Mutating a nanobody against Cas2

The surface this nanobody covers on Cas2, a CRISPR-associated endoribonuclease from Thermodesulfobacteriota, takes in two helices, the strands beside them and the start of the chain. It is largely polar, with acidic and basic side chains set around a tyrosine and a histidine.

Target sequence: MSELWVITYDISNDKARREVADCLKNYGQRVQYSIFECHISRTELTRLRSEIVSRIEKDDSVRYYFVCKWCEQKIGRQGRGKLTADPDFFRL

Starting nanobody: QVQLQESGGGLVQPGGSLRLSCAASGDVSSIIRVGWYRQSPGKQRELVATISDDGSTYHVYSVKGRFTISRENAKNAWYLQMNSLKPEDTGVYYCHALYPFFSKSWGQGTQVTVSS

Backbone model:
Amino acid sequence: MSELWVITYDISNDKARREVADCLKNYGQRVQYSIFECHISRTELTRLRSEIVSRIEKDDSVRYYFVCKWCEQKIGRQGRGKLTADPDFFRL
Amino acid sequence: QVQLQESGGGLVQPGGSLRLSCAASGDVSSIIRVGWYRQSPGKQRELVATISDDGSTYHVYSVKGRFTISRENAKNAWYLQMNSLKPEDTGVYYCHALYPFFSKSWGQGTQVTVSS
Repeated sequence: MSELWVITYDISNDKARREVADCLKNYGQRVQYSIFECHISRTELTRLRSEIVSRIEKDDSVRYYFVCKWCEQKIGRQGRGKLTADPDFFRL
Repeated sequence: QVQLQESGGGLVQPGGSLRLSCAASGDVSSIIRVGWYRQSPGKQRELVATISDDGSTYHVYSVKGRFTISRENAKNAWYLQMNSLKPEDTGVYYCHALYPFFSKSWGQGTQVTVSS
């Protein structure tokens, strides 16, 4: 029932961006500065979308990419391991 | 909200087993997701496994096939059965409960040490 969702966001306001990231940490793992991998059910995805929409503005964007189970084995990775928890903090 | 109490940690040899328990006191009916996380010294807390209120489970690749998350509704408890333990499984294990609208609770943690 849990499926992989890659969730990306472009959020201008620093507080809103941090809150969305904190929300996403409850459902998955940060893999890039604005990209999370979340293994969640469809019910959980619906809740997550509702929680995120309450935090963002009209000009912000969030994308939800479904990755099928056999497809997730084909995700290629190069370079580093995991990111630090607050990469955007250092751009103040 | 609930208070979470972990138990079942300890010292075990490689290849051994432990069963961690997370007991909740209070009203658990609004919990939408429970997770086990672990933290090794000098590292960030990382996800191990989750169970949703709809019964869906997820285990990270490094523990899949060795660890099993489960729920016992009658006791308001969640478990992490850990088999075939390895030294890299060493760390403090935390129970995490998620509620709607970003509300969450953490337990205090239980130490798991896997060493020969």

Residues are numbered sequentially along each chain, not by an antibody scheme. All structures and outcomes here are computed predictions, and none has been checked by experiment.

At the start, the binder's CDR1 loop meets target Asn26, Tyr27, Glu44 and Arg47. CDR2 runs from the target's first residues across His39 and Ser41 to Glu44 and Arg47, while CDR3 lies against the helices around Asn26 and Glu51. Every mutation is in the binder, and each mutant is made from the running best, initially the starting design.

1. I32V/F102A. Ile32 in CDR1 rests against target Arg47, and Phe102 in CDR3 against target Cys23, Glu51 and Arg55. With both mutations in place, the binder is predicted to outbind the starting design. Val32 keeps the arginine contact, while Ala102 only grazes target Asn26 and Glu51. The lost contacts do not explain a gain, though a large ring may sit awkwardly among these charged residues. Both mutations carry forward.

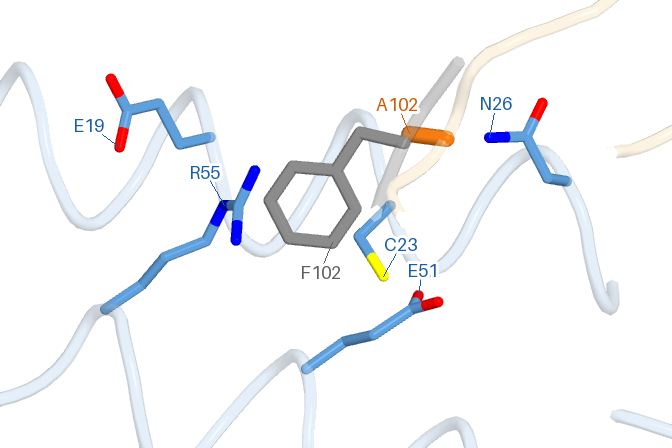
F102A near target Cys23, Asn26, Glu51 and Arg55, with the old side chain gray, the new one orange and target residues blue. These views use one predicted model apiece and draw its polar contacts as dashes; the text goes by what most predictions agree on, which may be fewer bonds.

2. Y58Q/A102H. Tyr58 in CDR2 lies against target His39 and hydrogen-bonds to it; Ala102 skims target Asn26 and Glu51. For this mutant, predicted binding deteriorates sharply. It has no dependable placement on the target, so its new contacts are unknown. Glutamine can hydrogen-bond but lacks tyrosine's broad face, and histidine returns a ring to position 102; either could be costly.

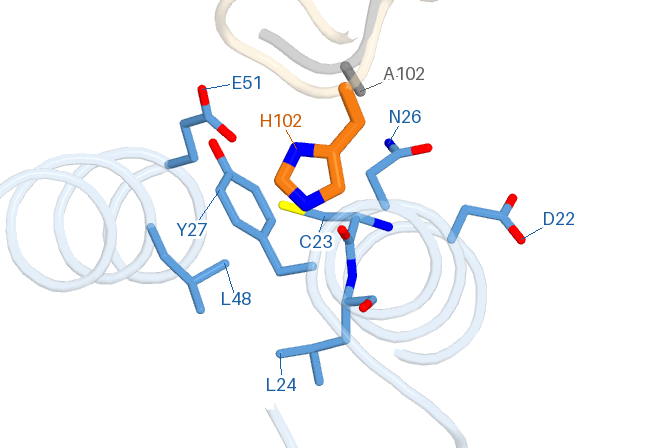
A102H, laid onto the earlier pose, near target Cys23, Asn26, Tyr27 and Glu51.

3. S52D/S56R. In CDR2, Ser52 touches target Glu44, and Ser56 nestles against target Met1, hydrogen-bonding to its backbone. The mutant's modelled grip is far looser than before, and its position is uncertain. Aspartate would bring a negative charge up to a glutamate, while arginine may be too long for the serine's place.

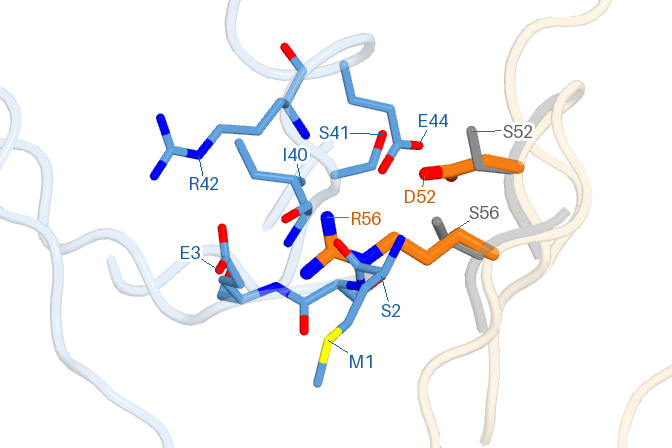
S52D/S56R, laid onto the earlier pose, near target Met1, Ser2, Ser41 and Glu44.

4. S56N/A102Y. Ser56 bonds to the backbone of target Met1, and Ala102 has only slight contact with target Asn26 and Glu51. With these mutations, the binder is expected to underperform the running best by a wide margin. No reliable complex emerges. Both side chains grow, and the result fits the idea that rings suit position 102 poorly, although Asn56 could equally be responsible.

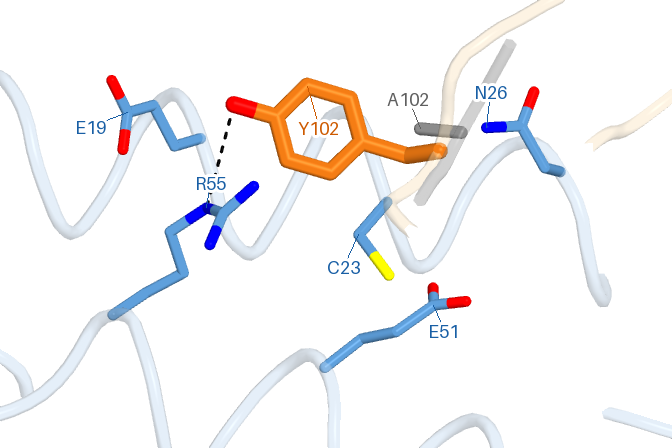
A102Y near target Cys23, Asn26, Glu51 and Arg55.

5. S52D/D54Q. Ser52 sits against target Glu44, while Asp54, also in CDR2, hydrogen-bonds to target Ser41 and Thr43. Computed binding falls steeply, with no trustworthy geometry to inspect. Repulsion between Asp52 and the glutamate is again plausible. In addition, the longer, neutral glutamine may fail to replace aspartate as an acceptor for the target's hydroxyls.

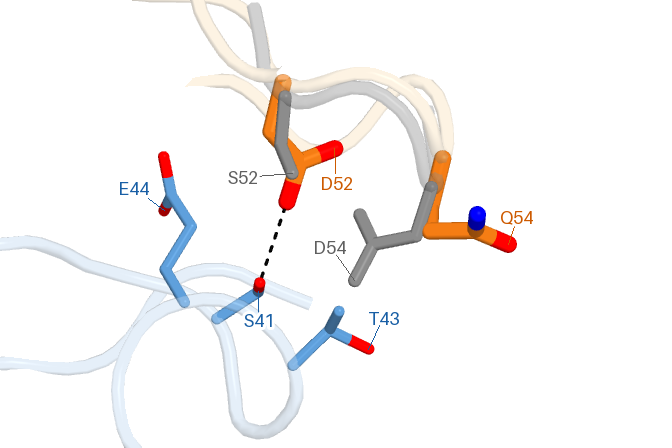
S52D/D54Q near target Ser41, Thr43 and Glu44.

6. R33Y/D53S. Arg33 in CDR1 forms a salt bridge with target Glu44, lies along target Tyr27 and bonds to its backbone. Asp53 in CDR2 pairs with target Arg47. The predicted grip is much weaker, and the docking is unresolved. Neutral side chains cannot form either salt bridge, which likely explains the loss, though we cannot say which bridge matters more.

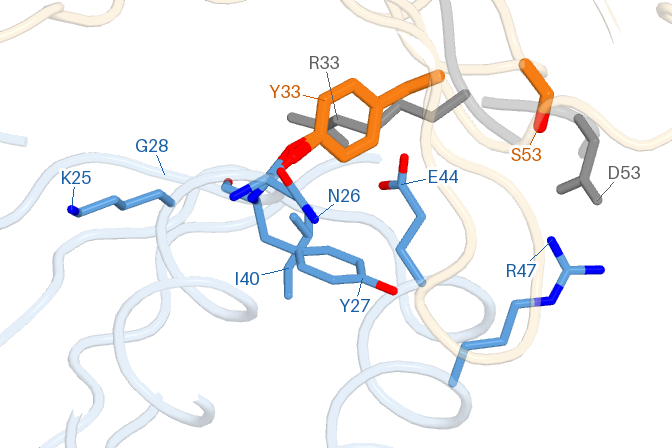
R33Y/D53S near target Tyr27, Glu44 and Arg47.

7. V32L/S56D. Val32 leans on target Arg47, and Ser56 on target Met1. This binder is predicted to fall far short of the running best and settles into no clear orientation. Leucine branches farther from the backbone than valine, which may alter the loop's fit. Aspartate, unlike serine, normally cannot donate a hydrogen bond to a backbone carbonyl.

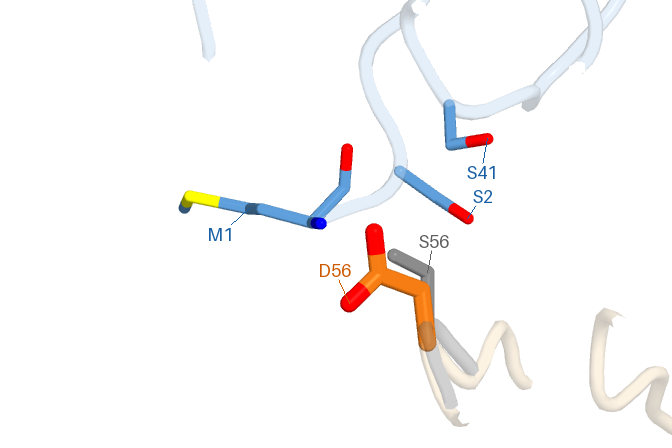
S56D, laid onto the earlier pose, near target Met1, Ser2 and Ser41.

8. V32A/Y58F. Val32 contacts target Arg47, and Tyr58 both touches and hydrogen-bonds to target His39. Binding probably deteriorates, according to the prediction, though less severely than in mutant 7. The arrangement of the complex is in doubt. Both mutations are small subtractions: alanine may no longer reach the arginine, and phenylalanine keeps the ring but drops the hydroxyl.

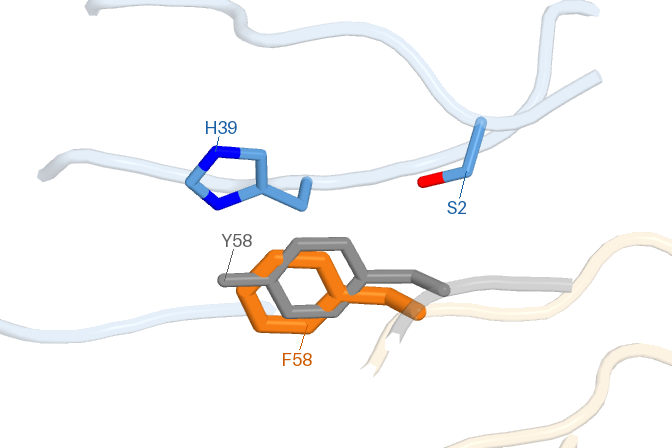
Y58F beside target Ser2 and His39.

9. S56I/P100R. Ser56 hydrogen-bonds to target Met1, while Pro100 in CDR3 just brushes target Glu51. The modelled grip loosens greatly. An arginine near a glutamate looks attractive, but no credible structure shows such a pair. Removing proline may make the loop more flexible, and isoleucine has no hydroxyl to offer at position 56.

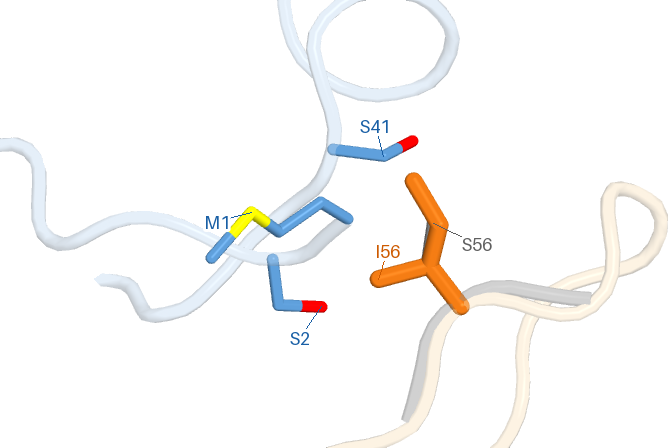
S56I, laid onto the earlier pose, near target Met1, Ser2 and Ser41.

10. S56F/L98S. Ser56 adjoins target Met1, and Leu98 in CDR3 covers target Asn26 and Tyr27. With this pair in place, the binder is expected to underperform the running best. Its contacts cannot be assigned reliably. Phenylalanine may crowd the start of the target chain, while serine puts a polar group where a nonpolar one met the helix.

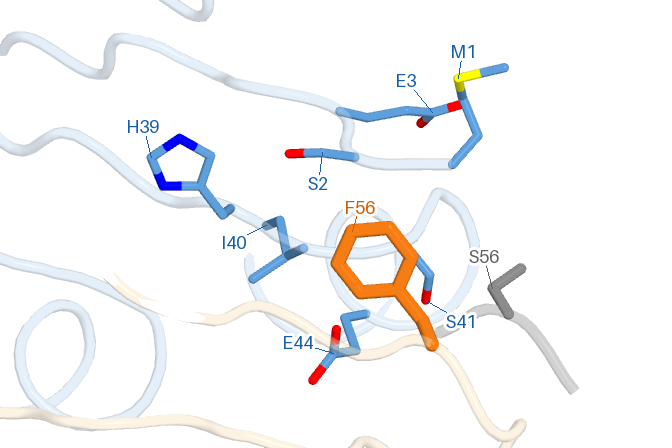
S56F near target Met1, Ser2, His39 and Ser41.

11. R33I/S56H. Arg33 links target Tyr27 and Glu44, and Ser56 holds the backbone of target Met1. Predicted binding drops heavily, leaving the binder's location unclear. Isoleucine has neither arginine's reach nor its charge. Histidine is another enlargement at position 56, where charged, polar and nonpolar replacements have all accompanied losses, suggesting that size matters there.

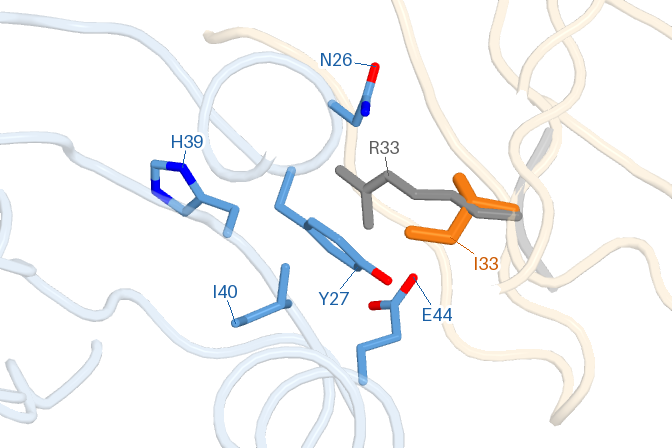
R33I, laid onto the earlier pose, near target Asn26, Tyr27, His39 and Glu44.

12. T57Y/Y58L. Thr57 in CDR2 hydrogen-bonds through its backbone to target Ser2, and Tyr58 engages target His39. The computed grip is far looser than before, with no well-defined complex. A backbone bond can survive a substitution in principle, but a bulky tyrosine might shift the chain. Leucine, meanwhile, offers the histidine neither a flat ring nor a hydroxyl.

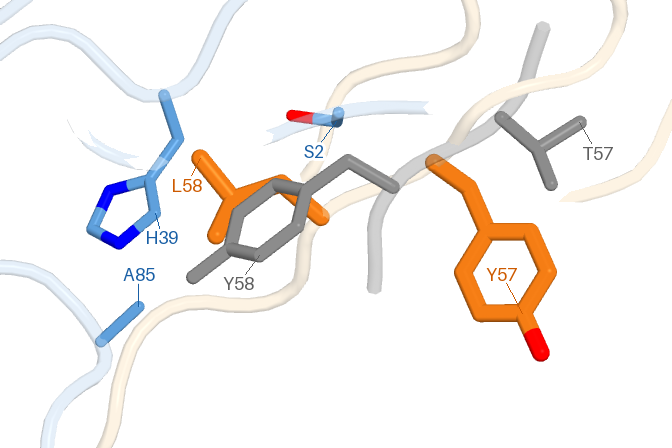
T57Y/Y58L near target Ser2, His39 and Ala85.

13. S52Y/L98N. Ser52 abuts target Glu44, and Leu98 rests on target Asn26 and Tyr27. The binder is predicted to trail the running best badly, and cannot be placed with any certainty. Tyrosine may overfill the space beside the glutamate. Asparagine is close to leucine in shape, but shielding its amide from water could carry a cost.

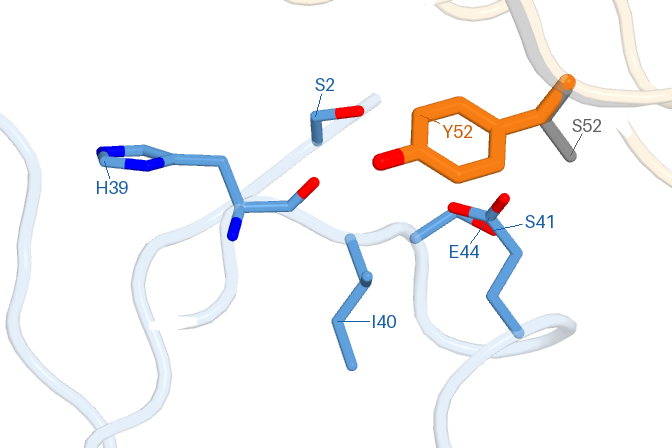
S52Y, laid onto the earlier pose, near target His39, Ile40, Ser41 and Glu44.

14. V32Q/Y58V. Val32 meets target Arg47, and Tyr58 meets target His39. Modelled binding deteriorates greatly, and the new contacts remain undetermined. Glutamine exchanges a compact, branched side chain for a long, flexible one, and valine is probably too short to stand in for tyrosine.

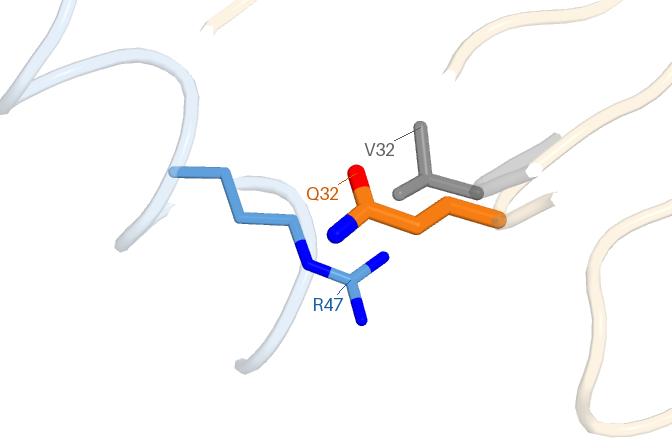
V32Q beside target Arg47.

15. V32T/F101N. Val32 sits against target Arg47, while Phe101 in CDR3 hydrogen-bonds through its backbone to target Glu51. The predicted grip is tighter than before. Thr32 keeps the arginine contact, Asn101 only skirts target Glu51 and Arg55, and binder Asp54 loses its bond to target Thr43. These contacts do not account for the gain. Threonine preserves valine's shape, and asparagine may suit charged surroundings better than phenylalanine. This becomes the running best.

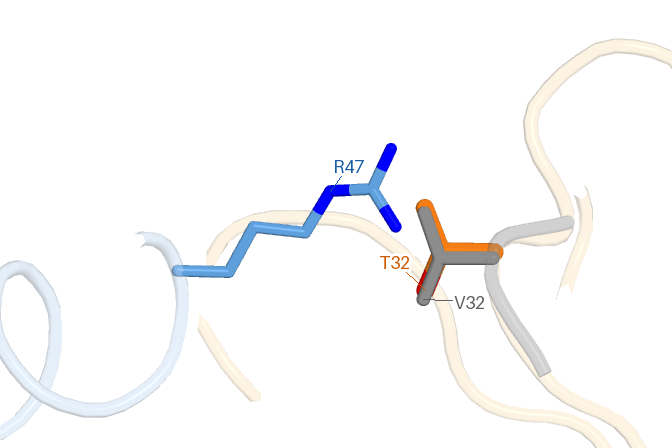
V32T beside target Arg47.

16. Y58F/L98M. Tyr58 hydrogen-bonds to target His39, and Leu98 lies over target Asn26 and Tyr27. With these two mutations, the binder is expected to bind far more weakly than the running best. Neither new side chain can be located reliably. Both changes are conservative, yet the missing hydroxyl or methionine's greater length and flexibility may be enough to upset the fit.

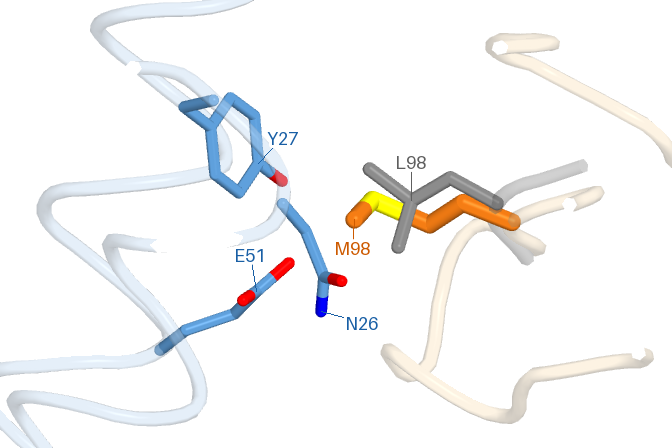
L98M near target Asn26, Tyr27 and Glu51.

17. R33Y/L98F. Arg33 bonds to the backbones of target Asn26 and Tyr27 and pairs with target Glu44; Leu98 touches the same asparagine and tyrosine. Computed binding declines steeply, without a convincing bound structure. The salt bridge is no longer possible, and the added rings may compete for room beside target Tyr27.

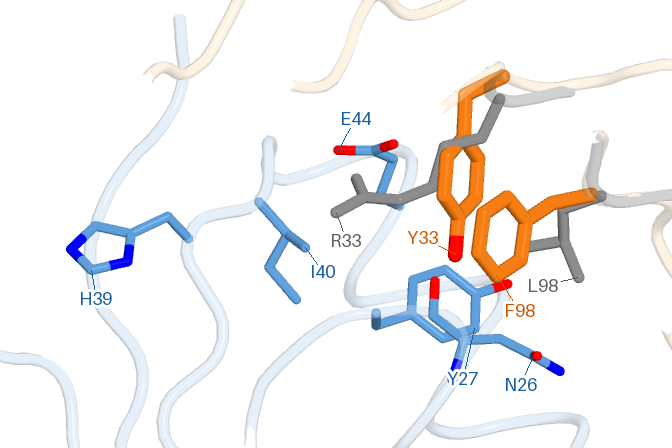
R33Y/L98F, laid onto the earlier pose, near target Asn26, Tyr27 and Glu44.

18. L98A/K104H. Leu98 contacts target Asn26 and Tyr27, while Lys104 in CDR3 lightly touches target Asp22 and Asn26. The modelled grip tightens. Ala98 keeps only the asparagine contact, and His104 grazes that same residue. Binder Arg33 gains a hydrogen bond to the backbone of target His39, and the backbones of binder Tyr99 and Asn101 now bond to target Asn26 and Glu51, respectively. In exchange, binder Tyr58 loses its hydrogen bond, His96 leaves target Asn26, and Arg33 lies less closely against target Glu44 while keeping the salt bridge. A smaller residue at 98 may let CDR3 settle onto the helices, although His104 could contribute too. Both mutations are kept.

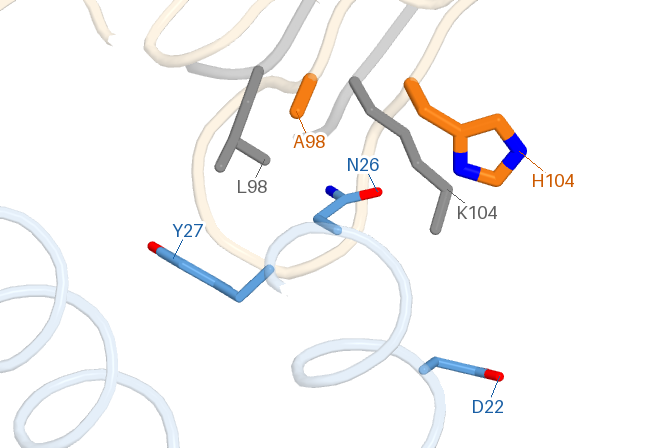
L98A/K104H near target Asp22, Asn26 and Tyr27.

Mutant 18 is the overall best. It carries I32T/L98A/F101N/F102A/K104H and is predicted to bind far better than the starting design, with moderate confidence in the modelled interface.

Final nanobody: QVQLQESGGGLVQPGGSLRLSCAASGDVSSITRVGWYRQSPGKQRELVATISDDGSTYHVYSVKGRFTISRENAKNAWYLQMNSLKPEDTGVYYCHAAYPNASHSWGQGTQVTVSS

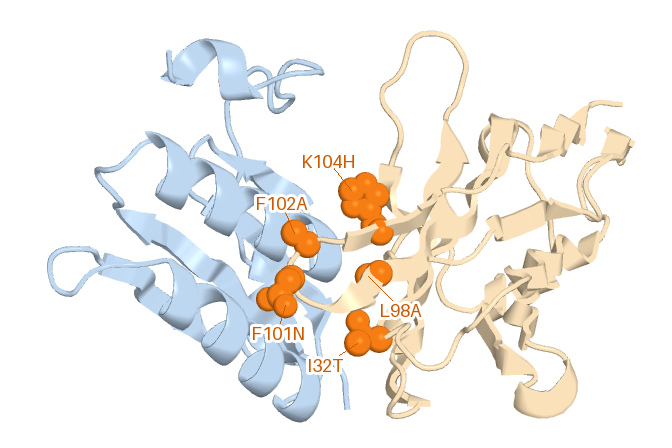
The final complex, with the target pale blue, the binder pale orange and the side chains that differ from the start as orange spheres.

What does this target want? Because mutations always come in pairs, preferences at single positions remain inferences. The predictions favor complementary charges, with binder Arg33 facing target Glu44 and binder Asp53 facing target Arg47. Beside that arginine, position 32 does best with a side chain branched next to the backbone, such as threonine or valine.

They also favor leaving CDR2 intact: small serines at 52 and 56 against target Glu44 and Met1, Asp54 bonding to target Ser41, and Tyr58 against target His39. Tyr58 supplies surface contact even when its hydrogen bond is absent. In the framework, binder Gln44 bonds to the backbone of target Leu83 and binder Leu47 touches target Gln29, but neither position is varied.

In CDR3 the predictions favor less bulk, with alanines at 98 and 102, alongside Asn101 and His104, and a loop whose backbone hydrogen-bonds to target Asn26 and Glu51. They weigh against removing the salt bridges, placing an acid at 52, enlarging either CDR2 serine, replacing Tyr58, and putting aromatic rings at 98 or 102.